# Designing a minibinder for a four helix bundle protein

The target is a four helix bundle protein from Bacteroidota.

Target sequence: MLTELVVVERVFHYKFQVQGLKFRVMASIEKFEDIEAWKMVRELCINIYNNVLTKNHNNQYALLNQIDRSSGSVMDNIAEGFERDGNKEFIQYLSIAKASCGEVRSQLYRCFDRSLINEDVHNRLSNDCRAISSKIGAFINYLKKSELKGTI

Starting binder sequence: MKEEREELIEEIEELIKEIEEAIKMVEEMKEKVKKSGGNSDVIHYVLSEILKELKNFKKIAQEALELLKEEEEEE

Co-folded model of the target and the binder:
């Protein structure tokens, strides 16, 4: 069939396009502040500070310290992973950040159960955690696909 | 910077649409070859491998899009 040759030619063009895309995407990320997941975590940390950490929470300091550390860990591990050379190390730090994001979401349930935050705040911040985790996961998958033949 | 990123996003979205059309075309060709039967096993295998490549390209492009797109402030 004559149309099979057209399809094969299209596959070669898309292969070239995708290879150029990989380079352009990674080149567009010059600093960790460019990473969307990092920006989202920064906003999450601001929201946790304003809605959880600054409130009067009689004798809840252990939980407040935990969520402060866990949310900061998401932000800091994305940044540290980026500053290290090599996709494998970056993936390892992103995996830690993703796990810390799960910790924050779990701790938000504890905050809600103790009446430290209301249902609307809990739902909003929990959804932010899910979105952040998804962005980190997508980044991990992207780096793994780019790394199949070795180092960057 | 933001303009270059937005141009890149638009290029990726267009590429995904083109790849989706190519995937649909190959799926239709694969189905026609399957119904022909007989000595088309090699052609069916080649089309299956092409389809795997196209789906992989689409997934890479979709993940790149996810990395670049800002999360909307809830509207």
């Amino acid at each position: 069939m004559l149309t099979e040759l057209v399809v094969v030619e299209r596959v070669f063009h898309y292969k070239f396009q995708v290879q150029g895309l990989k380079f352009r995407v990674m080149a567009s990320i010059e600093k960790f502040e460019d990473i969307e997941a990092w920006k989202m975590v920064r906003e999450l940390c601001i929201n946790i500070y304003n809605n959880v950490l600054t409130k009067n929470h009689n004798n809840q300091y252990a939980l407040l310290n935990q969520i402060d550390r866990s949310s900061g860990s998401v932000m800091d591990n994305i940044a540290e992973g980026f500053e290290r050379d090599g996709n494998k190390e970056f993936i390892q730090y992103l995996s830690i950040a993703k796990a810390s994001c799960g910790e924050v979401r779990s701790q938000l349930y504890r905050c809600f159960d103790r009446s430290l935050i209301n249902e609307d705040v809990h739902n909003r911040l929990s959804n932010d955690c899910r979105a952040i985790s998804s962005k980190i996961g997508a980044f991990i998958n992207y780096l793994k696909k780019s790394e199949l033949k070795g180092t960057i | 910077m933001k303009e270059e990123r937005e141009e890149l996003i638009e290029e990726i979205e267009e590429l995904i649409k083109e790849i989706e059309e190519a995937i649909k075309m190959v799926e239709e060709m694969k189905e026609k070859v399957k119904k022909s039967g007989g000595n088309s096993d090699v052609i069916h295998y080649v089309l299956s491998e092409i389809l795997k490549e196209l789906k992989n390209f689409k997934k890479i492009a979709q993940e790149a899009l996810e990395l670049l797109k800002e999360e909307e402030e809830e509207e």

All structures and binding outcomes here are computed predictions rather than measurements.

## The end of binder helix 2

Variant L68S is predicted to be a severely compromised binder relative to the starting design, our first baseline. Binder L68 rests against target V25, whereas the serine variant cannot be placed on the target with confidence. A small, polar side chain probably leaves this hydrophobic spot uncovered. The baseline changes only when a variant improves on it.

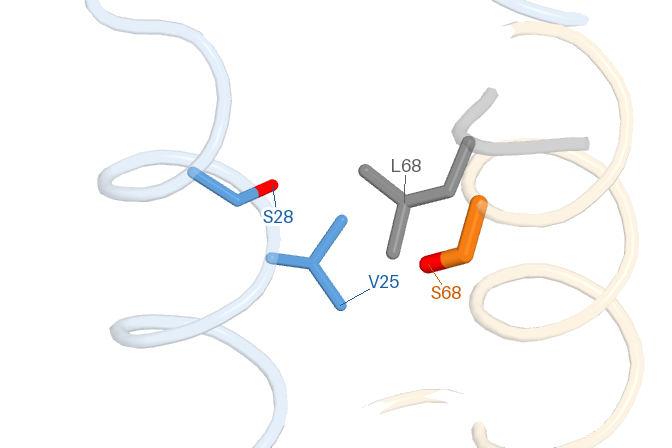
L68S near target V25 and S28, with the old side chain gray, the new one orange and target residues blue. Only one of the repeated predictions is pictured each time, with dashes for its possible hydrogen bonds; the text goes by what most predictions agree on, which may be fewer bonds.

With L8I+E63A+E66M in place, predicted binding is weaker. In the baseline, binder L8 lies against target R24 and V25, E63 forms a salt bridge with target K145, and E66 meets target K135 and A138. Removing two carboxylates beside these lysines may be costly, but the modelled complex is too uncertain to show what changes.

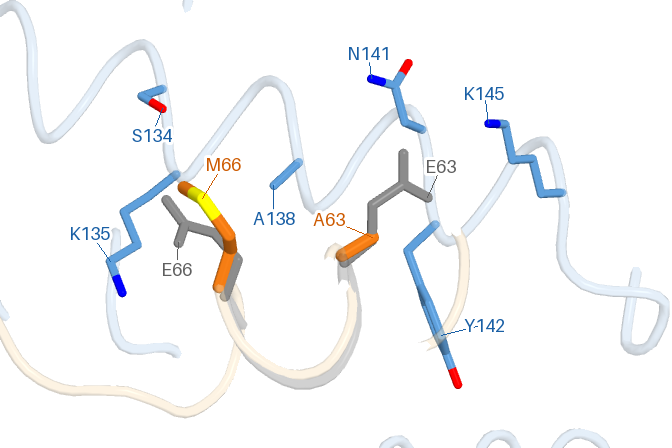
E66M and E63A beside target S134, K135, A138, N141, Y142 and K145.

Next is A22D+L67F, and predicted affinity improves. In helix 1, A22 only grazes target Y14, while aspartate hydrogen bonds to it and forms a salt bridge with target R10. In helix 2, F67 keeps the leucine's contacts with target F139 and Y142, gives up A138 and reaches V25 and I29. Either substitution could explain the gain, and both enter the baseline.

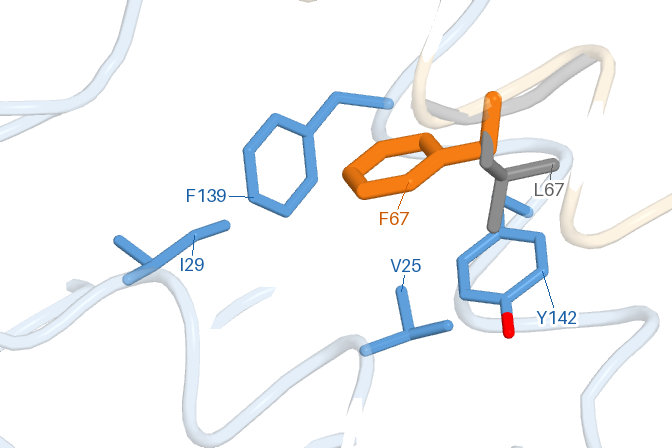
L67F among target V25, I29, F139 and Y142, with the old binder laid onto the new pose.

## The surface around target V11 and Y14

The M25F+F57V variant's predicted engagement with the target fades sharply. Binder F25 settles against target T3 and V7, where methionine had little contact. In helix 2, V57 retains target Y14, K15 and V18 but loses V11. The added ring may fail to compensate for the one removed.

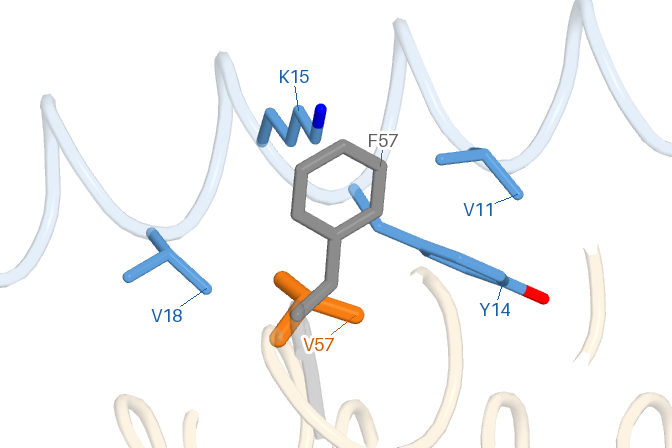
F57V with target V11, Y14, K15 and V18.

According to the model, R5L+I50A+Q62E leaves binding essentially unaffected, so the baseline stays. Binder position 5 trades a glancing contact with target D34 for one with S28, position 50 only brushes target V7 and V11 with either side chain, and position 62 has no consistent partner. Such marginal involvement probably explains the tolerance.

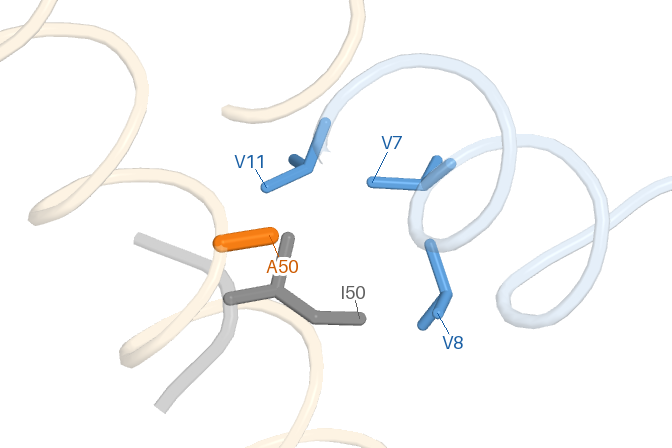
I50A near target V7, V8 and V11.

F57V alone, placed in the baseline, appears strongly unfavorable to predicted binding. The binder's phenylalanine spans target V11, Y14, K15 and V18, while valine here reaches only Y14 and K15. This substitution is enough for a large loss without M25F, suggesting that the site needs a broad hydrophobic side chain.

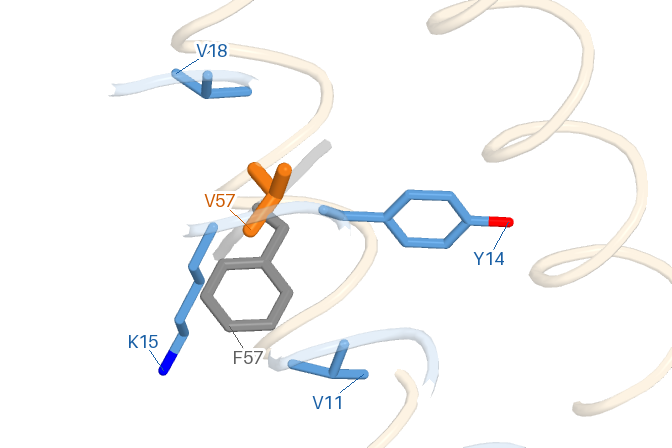
F57V on its own, with target V11, Y14, K15 and V18.

Variant L15F+V26I+I60V behaves as a much poorer binder in the prediction. Binder F15 adds target V18 to the leucine's partners, Y14 and Q17. Position 26 still skims target V7, and position 60 still meets V18. However, binder E18 loses its backbone hydrogen bond with target Y14, so the larger ring may disturb its neighbors.

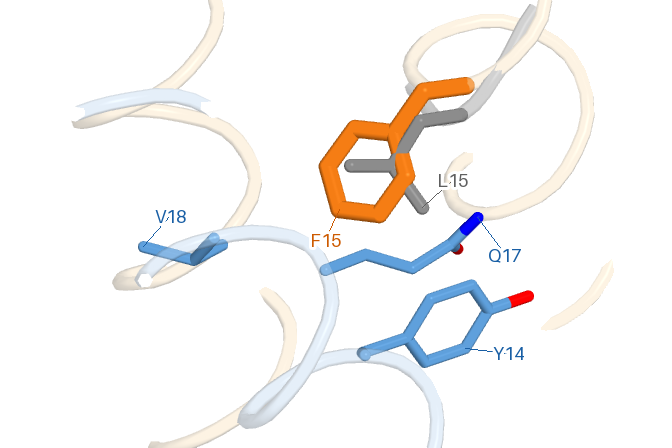
L15F beside target Y14, Q17 and V18.

## Binder helix 2 along target F139 and Y142

With I12L+E63D+E70D in place, modelled binding is weaker than for the baseline. Binder position 12 keeps target L21, and D63 lies against target A138 and Y142 without the glutamate's slight contact with K145. In the binder's terminal loop, D70 loses the salt bridge and backbone hydrogen bond to target K135 and sits near the like charge of E36. Shortening these acids may misplace their charges.

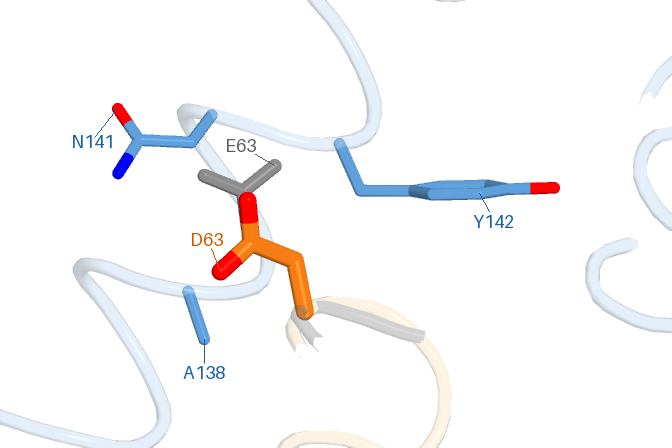
E63D near target A138, N141 and Y142, with the old binder laid onto the new pose.

For E53L+A61I+F67V, predicted affinity improves. Binder A61 hardly reaches target L21, whereas isoleucine presses against both V18 and L21. V67 keeps only target F139 from the phenylalanine's contacts, and position 53 remains marginal at target V11. Binder E18 also gains a salt bridge with target R10. Better hydrophobic filling at 61 is a plausible cause, though it is not isolated. All three substitutions join the baseline.

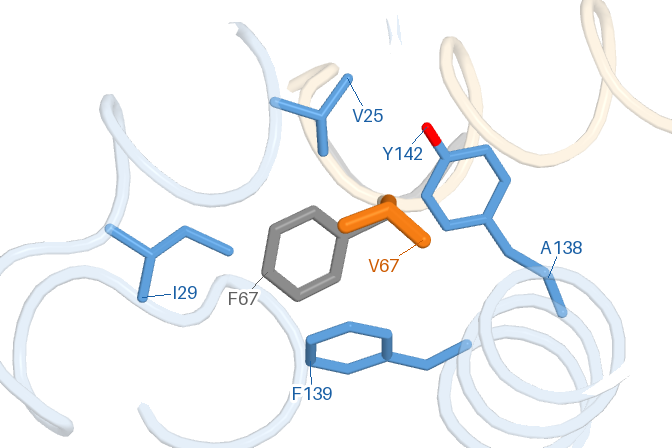
F67V among target V25, I29, A138, F139 and Y142, with the old binder laid onto the new pose.

The E63Q+E70F variant's engagement with the target likely fades. In this baseline, binder E63 lies against target N141 and Y142 and pairs with K145. Glutamine preserves the packing but loses the salt bridge. Binder F70 removes a like-charge pairing with target E36 and adds contact with M40, which looks helpful, so the missing charge at 63 is the likelier cause.

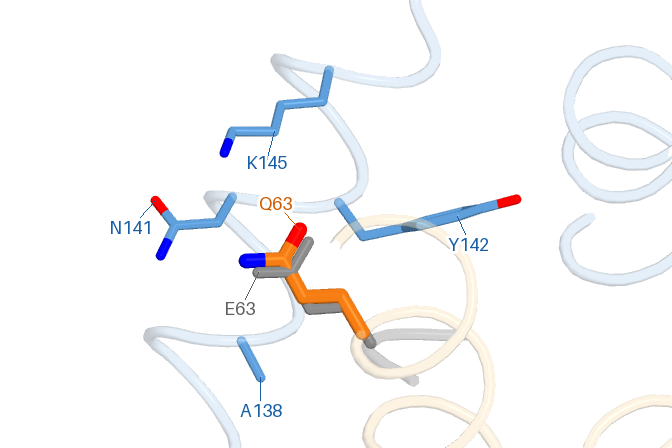
E63Q with target A138, N141, Y142 and K145.

The model indicates that E71Q leaves binding about the same, and it is not carried forward. This binder loop residue touches target M40 in either form, and glutamine adds a backbone hydrogen bond with target E36. The negative charge here seems dispensable.

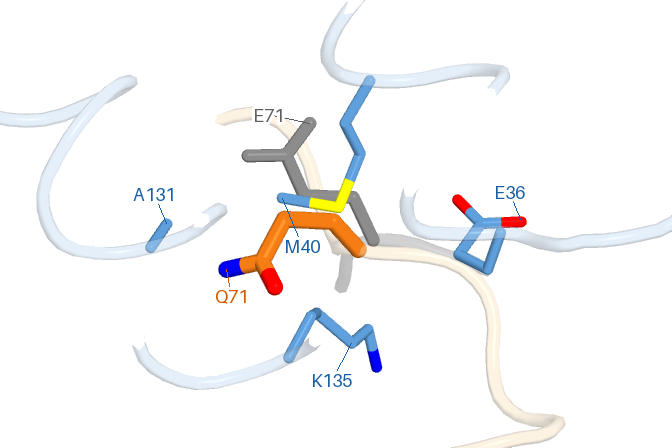
E71Q near target E36, M40, A131 and K135.

L15A+E63I+V67L seems highly unfavorable to computed binding. Binder A15 loses target Y14 and scarcely reaches Q17. I63 touches target K145 but cannot form a salt bridge, while L67 adds target A138 and Y142 to its contact with F139. That extra packing apparently cannot offset the losses at 15 and 63, and may itself be a poor fit.

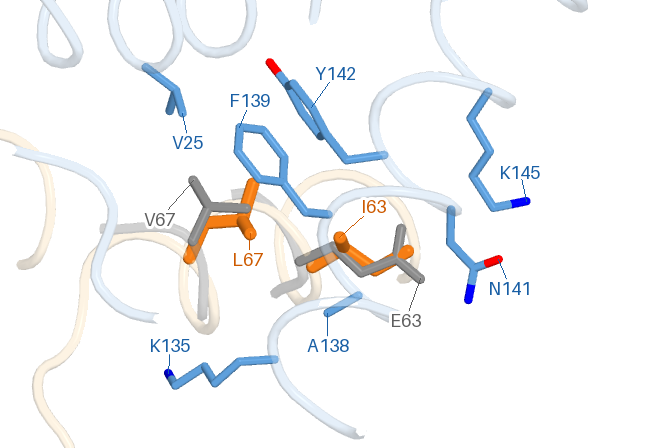
V67L and E63I beside target V25, K135, A138, F139, N141, Y142 and K145.

## The stretch between target L21 and K145

Variant E18K+L53R+I60M is predicted to be a compromised binder. Binder E18 pairs with target R10 and hydrogen bonds to H13. Lysine loses both interactions and brings positive charge toward the arginine, which probably hurts. Binder R53 makes firmer contact with target V11, and M60 exchanges target Y142 for K22.

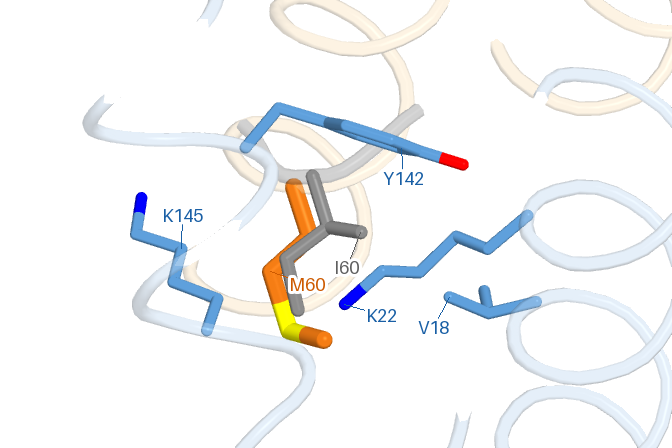
I60M with target V18, K22, Y142 and K145.

With N56I+L68A in place, predicted binding is far weaker. Binder position 56 has no lasting target contact before or after, but A68 loses the leucine's hold on target V25. Binder E66 and K69 also lose backbone hydrogen bonds with target K135. Together with L68S, this suggests that position 68 needs hydrophobic bulk, since a small nonpolar residue does not appear to suffice.

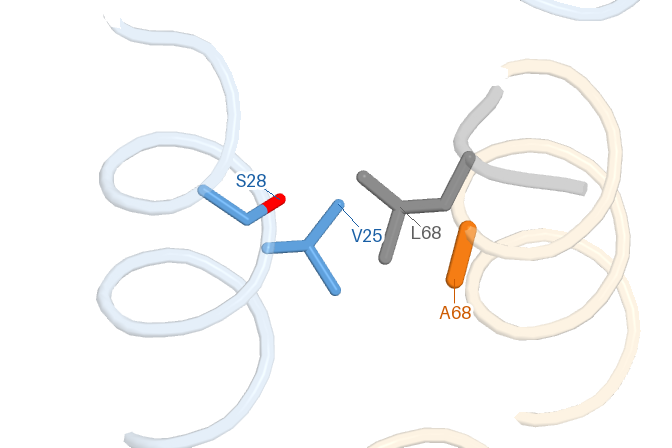
L68A near target V25 and S28.

For A64M, predicted affinity improves. Binder A64 touches only target Y142, while methionine extends to L21, K22 and V25 as well. Its long, flexible side chain appears to fill space between two target helices, even as binder I60 and E63 give up Y142 and I61 gives up L21. The gain belongs to this one substitution, which enters the baseline.

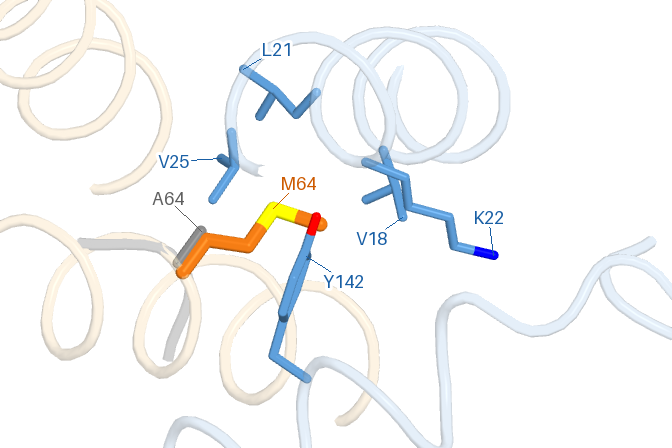
A64M among target V18, L21, K22, V25 and Y142.

The L15I+I60A+E66K variant's modelled engagement weakens. Binder I15 keeps target Y14 and Q17, although neighboring E18 loses its hydrogen bond to target H13. A60 retains only faint contact with target K145. K66 gains a hydrogen bond to target S134 but replaces the salt bridge to K135 with a like charge. Each change could contribute.

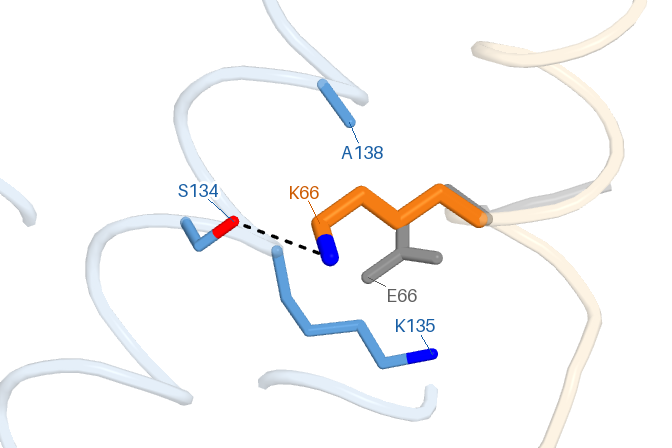
E66K beside target S134, K135 and A138.

## The contacts at target Y14 and from K135 to K145

According to the model, L15F+V67I+E71R greatly decreases binding. Each new binder residue gains partners: F15 reaches target V18 and L21, I67 adds target A138, and R71 forms a salt bridge with target D128. Yet binder E18 loses its links to target R10 and H13. Both L15F variants disturb E18, which hints that the ring crowds this region.

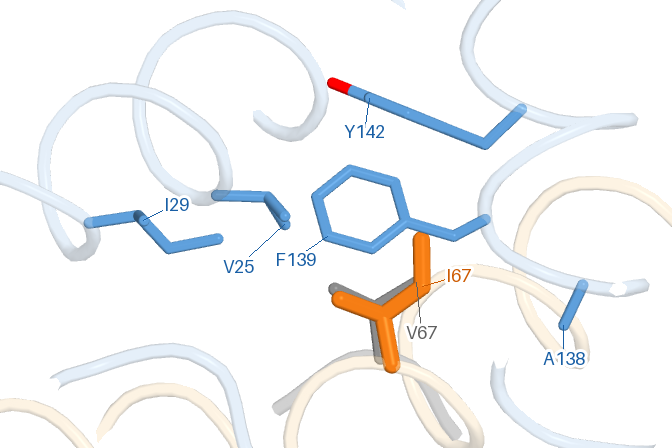
V67I with target V25, I29, A138, F139 and Y142.

Placed in the baseline, I19V+V67F is predicted to be very unfavorable. Binder V19 keeps the isoleucine's contacts with target Y14, and F67 again reaches target V25 and I29. The contacts do not readily explain the loss. Phenylalanine was part of an earlier gain, but it may now compete with binder M64 for space near target V25.

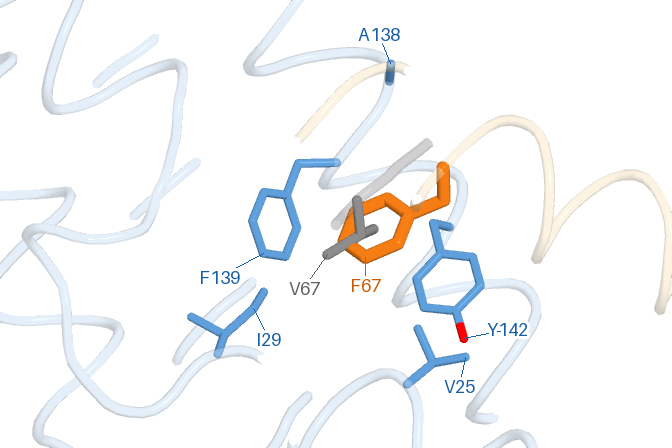
V67F among target V25, I29, A138, F139 and Y142.

Variant E63A behaves as a far weaker binder in the model. Binder E63 hydrogen bonds to target N141 and forms a salt bridge with K145, whereas alanine merely touches Y142. This single substitution supports the inference from the aspartate, glutamine and isoleucine variants that both length and negative charge matter here.

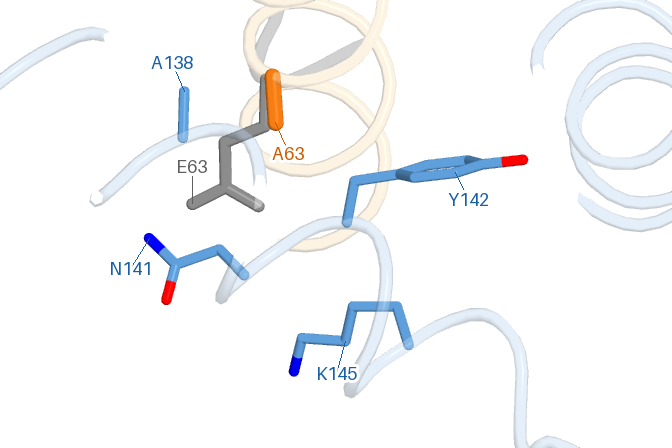
E63A with target A138, N141, Y142 and K145.

## What the target wants

The best design carries A22D+E53L+A61I+A64M+F67V. It is predicted to bind far better than the starting design, and its interface is modelled with confidence.

Final binder sequence: MKEEREELIEEIEELIKEIEEDIKMVEEMKEKVKKSGGNSDVIHYVLSEILKLLKNFKKIIQEMLEVLKEEEEEE

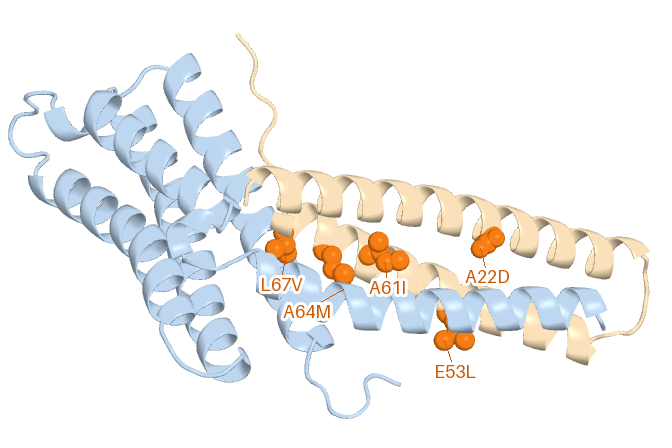
The final complex, with the target pale blue, the binder pale orange and side chains that differ from the start as orange spheres.

The predictions favor substantial hydrophobic side chains along binder helix 2: F57 against target Y14 and K15, M64 between target L21, V25 and Y142, and L68 on target V25. Single substitutions support each of these. With less certainty, they favor binder I61 against target V18 and a compact V67 against F139 and Y142. Binder L15 and I60 are worth keeping, since every variant that replaces them fares worse, although always alongside other changes.

Around this core, the predictions favor acidic residues facing the target's basic ones. Binder E63, paired with target K145, has the clearest support, followed by E18 and D22 at target R10 and E66 at target K135. Binder positions 5, 50, 62 and 71 tolerate some change.

The predictions argue against shrinking binder positions 57 or 68, neutralizing 63, reversing the charge at 18 or 66, and adding bulk at 15 or 67 simply to touch more of the target.